Interviewer: The target is a Roadblock/LC7 domain-containing protein from Actinomycetota.

Target sequence: MMPNEALADLLDLSAQVRDVAILGESGFVLASSGTVEQGERLARVAAGLLDAAGDVRPAGEVSRIEVRYDGATVFLVRERGRVAIATANPDSVAGLMIYDLRTMLSQIDATPSARPSRKKGQDASDA

Starting minibinder: MITLKASKKDKFKEVLEFILKQSGDSAVPISISGNFFEEEYDFRIEFDNGRIAYVSIYPEYRKRR

In silico complex, binder last:
């Protein structure tokens, strides 16, 4: 499934999410729920959170970060080299948000993986 | 050349300042406190307008026996 399709499914499923972006390994935006500028702001938030967390978490990789204040909650989830970053209402249910975000990221890998990466170099029937 | 290392806390202050700014709040972080010991990374950031934000950081997965 393409990142923008997985993101659309999340928005349809979750009533708590305000804005969301999917980031690749280098932190670039693969998909976002709003304007390009909103997605880039979320990407900057994610990069900042991960960079700051890396300084305080010397071992292992950070799997998620939660930020809460009276205006909103921000969730960051990392899965297999991808990052989801989302804003939600302050009273959002963290466990559900984390589950929904992880489910979204897993769907990007769920499309025909049965087609095993195995691009027989022979796909060359296109010769 | 002197190597000056930004405090780990300064990076959190910066990103939290940016987050609040997205909702129209230009508050400046004035302090950060929390447990910086292993395995529990919870921080509380106070801002100059009285707002408080909480940050929680979780490892990839916690393996405990």
């Amino acid at each position: 499934m393409m990142p923008n399709e997985a993101l659309a499914d999340l928005l349809d499923l979750s009533a708590q999410v305000r804005d969301v972006a999917i980031l690749g390994e280098s932190g670039f935006v693969l998909a976002s729920s709003g304007t390009v500028e909103q997605g880039e702001r979320l990407a900057r938030v994610a990069a900042g959170l991960l960079d700051a967390a890396g300084d305080v978490r010397p071992a292992g990789e950070v799997s998620r970060i939660e930020v809460r204040y009276d205006g909103a909650t921000v969730f960051l989830v990392r899965e297999r080299g991808r990052v989801a970053i989302a804003t939600a209402n302050p009273d959002s249910v963290a466990g559900l948000m984390i589950y929904d975000l992880r489910t979204m990221l897993s769907q990007i890998d769920a499309t025909p993986s049965a087609r095993p990466s195995r691009k027989k170099g022979q796909d060359a029937s296109d010769a | 050349m002197i190597t000056l290392k930004a405090s780990k806390k300064d990076k959190f202050k910066e990103v939290l300042e940016f987050i609040l700014k997205q909702s129209g709040d230009s508050a400046v972080p004035i302090s950060i406190s929390g447990n910086f010991f292993e395995e529990e990374y919870d921080f509380r950031i106070e801002f100059d307008n009285g707002r408080i934000a909480y940050v929680s950081i979780y490892p990839e997965y916690r393996k405990r026996r």

Designer: All structures and binding effects here are predicted; none are measured.

Interviewer: Would F12W/L20K be predicted to mature the binder's affinity?

Designer: No, it erodes it sharply, leaving no reliable pose. In the binder's helix, F12 rests against target A52, A53 and V56, and L20 against target Y69. Tryptophan may crowd the first patch, or lysine may suit the ring poorly.

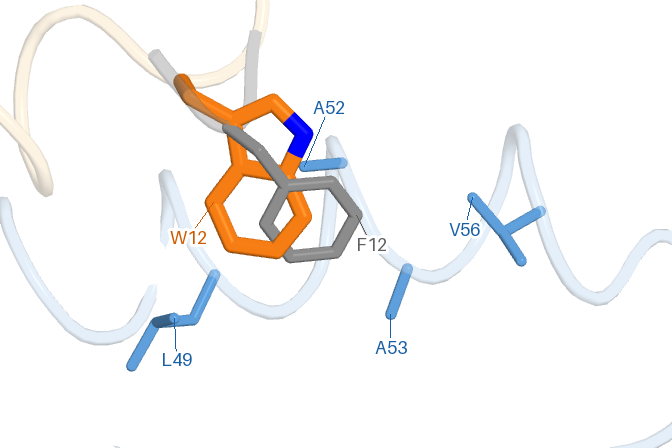
F12W near target L49, A52, A53 and V56, with the old side chain gray, the new orange and the target blue. Throughout, dashed lines are the polar contacts of just the one model drawn; some don't hold up in repeat predictions, and the text doesn't count them.

Interviewer: Which direction does predicted binding move with I57M?

Designer: Steeply downward, with no convincing placement. I57, on the binder's third strand, nestles among target A53, V62 and I65. Methionine is also hydrophobic, so its length and flexibility are the likely problem.

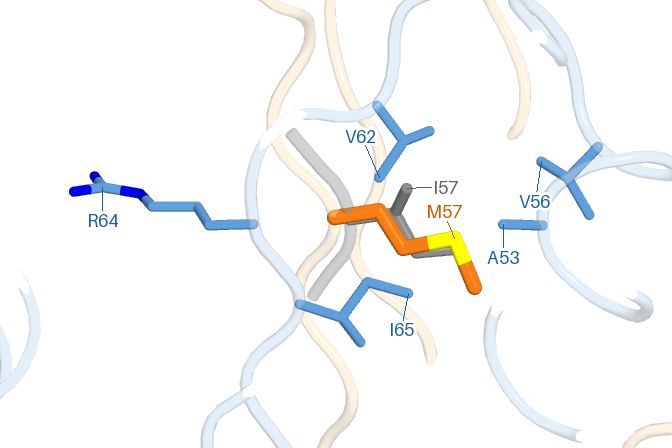
I57M with target A53, V56, V62, R64 and I65.

Interviewer: Assume F43V is introduced. Is binding predicted to drop?

Designer: No, it stays about level. F43, on the binder's second strand, only grazes target V56, so little seems lost when valine falls short. The starting design remains the incumbent.

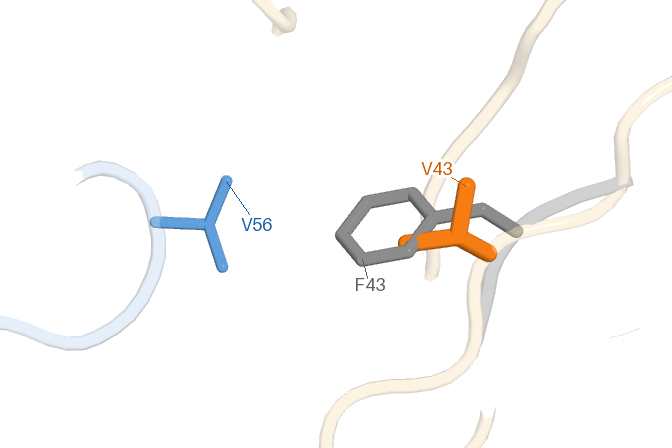
F43V beside target V56.

Interviewer: Consider L20F. Does it raise, lower or preserve predicted binding?

Designer: It lowers it. Phenylalanine still meets target Y69, but binder V15, F18 and I19 lose touch with target V45, R41 and V74, respectively. The larger ring may unseat the helix.

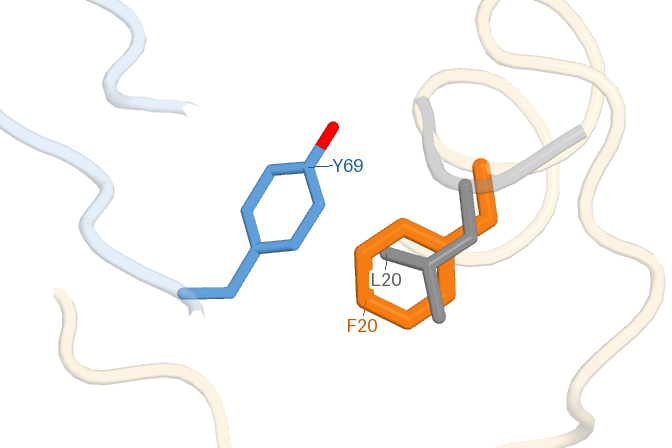
L20F beside target Y69.

Interviewer: Is K8V/A53W expected to mature affinity?

Designer: No, it erodes it badly, and no dependable complex emerges. The binder's helical K8 lies along target D55 and V56, hydrogen bonding to D55's backbone, while its strand residue A53 brushes target R68 and Y69. Tryptophan may not fit there, though the mutations aren't separated.

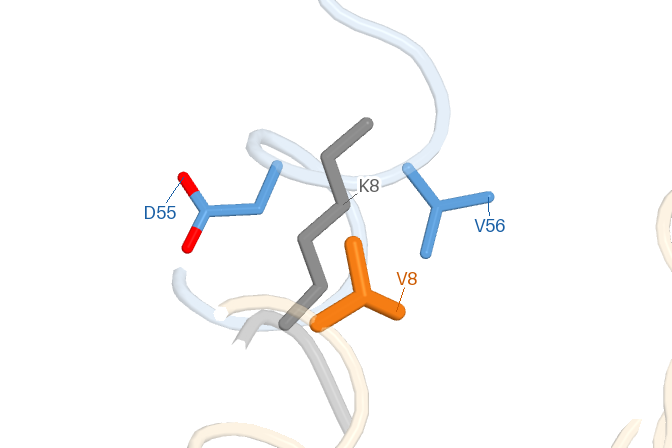
K8V near target D55 and V56.

Interviewer: Where does predicted binding go with L20Q/S23T?

Designer: Far downward, without a trustworthy pose. Both binder residues engage target Y69, L20 by hydrophobic contact and S23 by a hydrogen bond. Glutamine's polarity or threonine's extra methyl could disturb that arrangement.

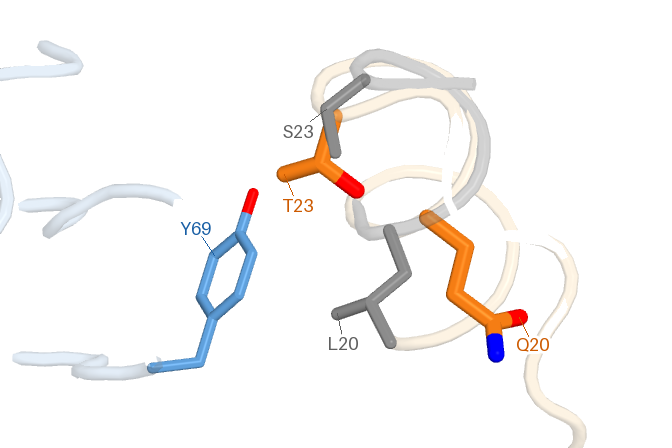
L20Q/S23T laid onto the earlier pose, beside target Y69.

Interviewer: Suppose we introduce K8I/F18Y. Is binding predicted to drop?

Designer: No, it rises, and this candidate becomes the incumbent. Binder I8 gives up lysine's contacts with target D55 and V56. Binder F18 lies against target R41, R44 and V45; as tyrosine it leaves R44, adds L42, V74 and T87, and hydrogen bonds to Q38 and T87. A hydroxyl plausibly suits that partly polar pocket, but neither mutation is tested alone.

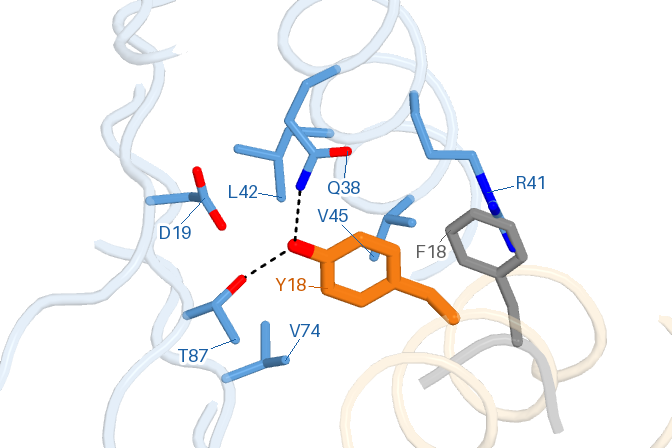
F18Y, with the old binder laid onto the new pose, among target Q38, R41, L42, V45, V74 and T87.

Interviewer: Does N49D/Y58G raise, lower or preserve predicted binding?

Designer: It lowers it greatly, and the pose becomes uncertain. Binder loop residue N49 hydrogen bonds to target Y69. Binder Y58 pairs its backbone with target S63 and R64 and lays its ring over R64 and E66. Glycine may loosen that strand pairing, and aspartate's charge could also hurt.

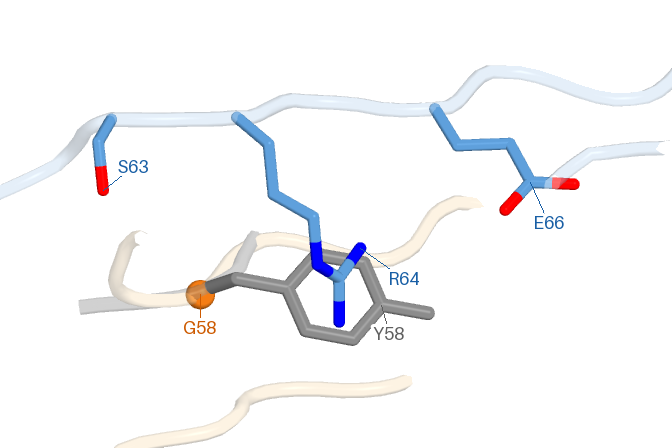
Y58G with target S63, R64 and E66.

Interviewer: Would R51Y/Y54Q count as a predicted affinity-maturing change?

Designer: No, affinity falls a long way. On the binder's third strand, losing R51 removes a salt bridge to target D70 and contact with Y69. Q54 keeps the backbone bond to target R68 but loses tyrosine's side-chain contact. Binder Y18 also loses its bond to target Q38, so the disturbance seems to spread.

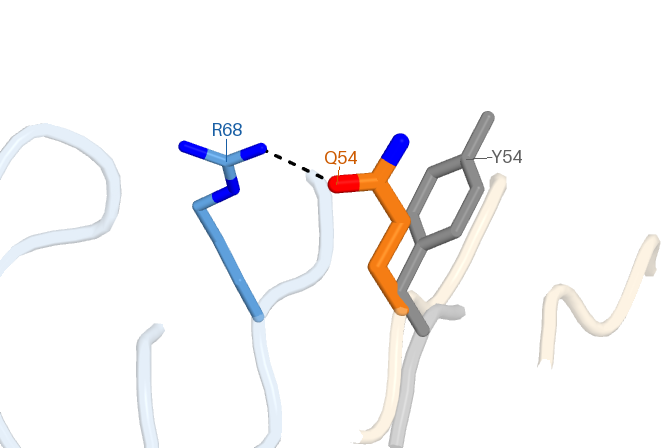
Y54Q beside target R68.

Interviewer: Which way does K11A/P59K move predicted binding?

Designer: Hardly anywhere, so the incumbent stays. In the binder's helix, A11 forfeits lysine's salt bridges to target D51 and D55. On the third strand, P59 only skims a target loop, whereas K59 hydrogen bonds to the backbone of target A53, V56 and P58. Gain and loss may cancel.

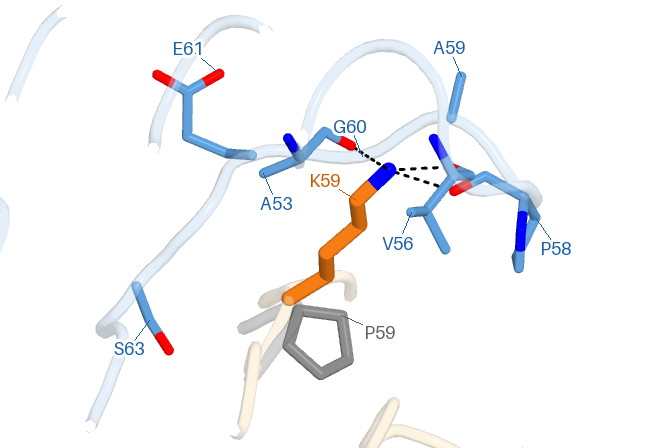
P59K with target A53, V56, P58, A59, G60 and E61.

Interviewer: Assume Y41F/P59K instead. Is a drop predicted?

Designer: No, a rise, giving a new incumbent. On the binder's second strand, Y41 touches target P58, while F41 settles against V56 and R57. Binder K59 bonds to the backbone of target A53, R57 and A59, whose carbonyls would suit its amine. K11 is retained this time, but I can't divide the credit between the mutations.

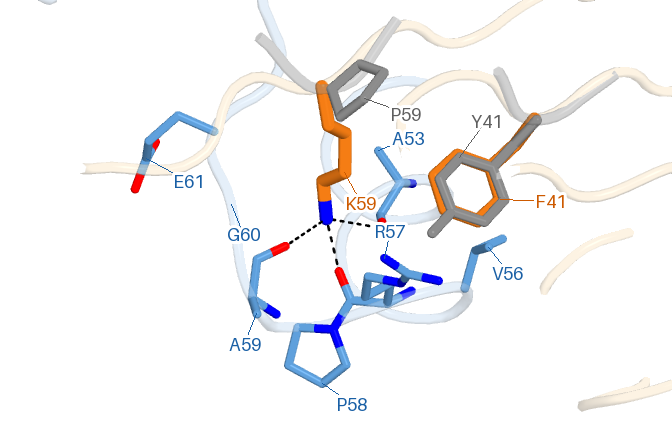
Y41F/P59K with target A53, V56, R57, P58, A59, G60 and E61.

Interviewer: Consider I19N/Q22E. Is predicted binding raised, lowered or preserved?

Designer: Lowered severely. The binder's helical I19 sits among target V67, Y69, A72, T73 and V74; asparagine loses V67, T73 and V74, probably being too polar for that patch. Binder Q22 touches target T87 and bonds to R18's backbone, while glutamate finds no lasting partner.

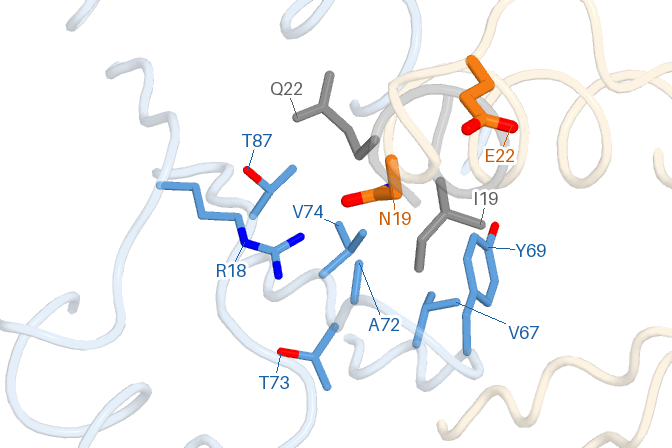
I19N/Q22E with target R18, V67, Y69, A72, T73, V74 and T87.

Interviewer: Is Y58F predicted to mature affinity?

Designer: No, it stays about flat, and the incumbent stands. Phenylalanine keeps the backbone bonds to target S63 and R64 and still covers R64 and E66. The hydroxyl appears dispensable.

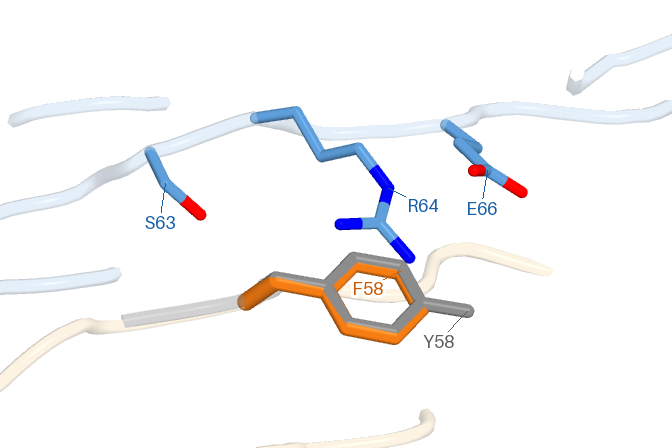
Y58F with target S63, R64 and E66.

Interviewer: In which direction does V55I take predicted binding?

Designer: Upward, making this candidate the incumbent. Both side chains, on the binder's third strand, touch target V67, so the contacts don't explain the gain. Isoleucine may fill the space better while keeping the branching that strands favor.

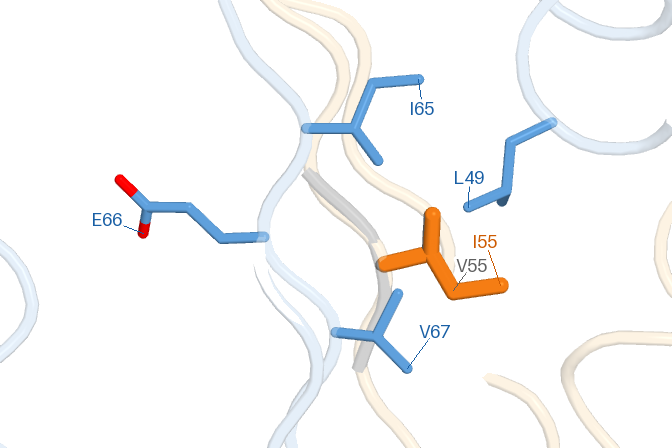
V55I with target L49, I65, E66 and V67.

Interviewer: If S23M/Y58F is introduced, is binding predicted to drop?

Designer: Yes, steeply. Binder F58 keeps tyrosine's contacts, and that mutation alone was about neutral earlier, which points to S23M. Methionine still touches target Y69 but loses serine's hydrogen bond to the backbone of target A72. Binder E14 also loses its salt bridge to target R44, suggesting the helix shifts.

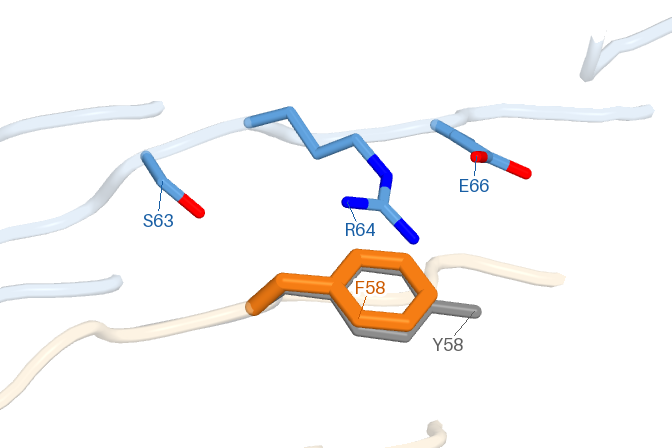
Y58F beside target S63, R64 and E66.

Interviewer: Does F36Y raise, lower or preserve predicted binding?

Designer: It lowers it. F36, on the binder's first strand, rests on target V56, while tyrosine leaves V56 and scarcely reaches R57. The hydroxyl may be unwelcome in that hydrophobic spot.

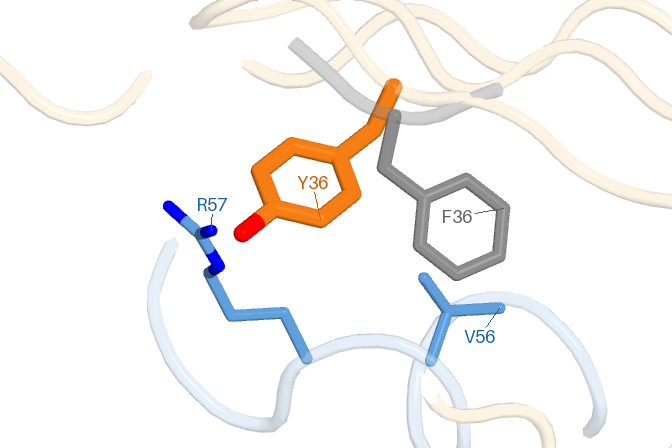
F36Y near target V56 and R57.

Interviewer: Which design is best overall?

Designer: The one carrying K8I/F18Y/Y41F/V55I/P59K. It has a confidently modelled interface and is predicted to bind far better than the start.

Final sequence: MITLKASIKDKFKEVLEYILKQSGDSAVPISISGNFFEEEFDFRIEFDNGRIAYISIYKEYRKRR

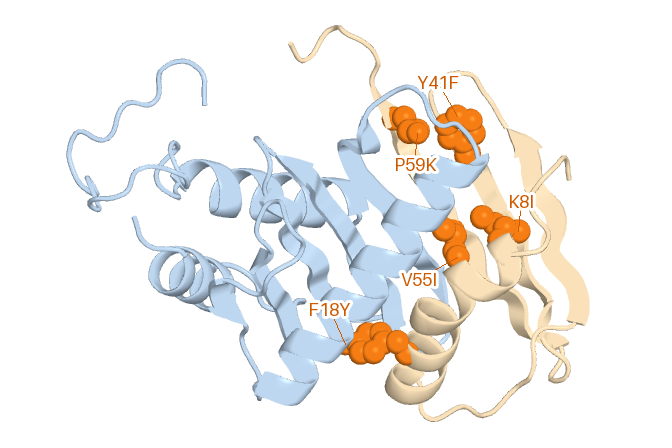
The final complex, with the target pale blue, the binder pale orange and the side chains changed from the start as orange spheres.

Interviewer: What does this target want from a binder?

Designer: The predictions favor a helix covering a hydrophobic surface, beside a strand paired with target E61 through R68. Along the binder's helix, they favor nonpolar F12, V15 and I19 against target L49, A52, V67 and V74, and Y18 reaching target Q38 and T87. Target Y69 appears to suit leucine at binder position 20 and a small hydrogen bonder at 23.

In the binder's sheet, they favor isoleucines at 55 and 57, an aromatic ring at 58, phenylalanines at 36 and 41 against target V56, and lysine at 59 facing target backbone. The best design also keeps salt bridges from binder K11, E14 and R51 to target D51/D55, R44 and D70, respectively.

Avoid phenylalanine at binder position 20, methionine at 57 and probably 23, and tyrosine at 36. Polar replacements at 19 or 20, tryptophan at 12 or 53, glycine at 58 and losing R51 also look risky, though each comes paired with another mutation.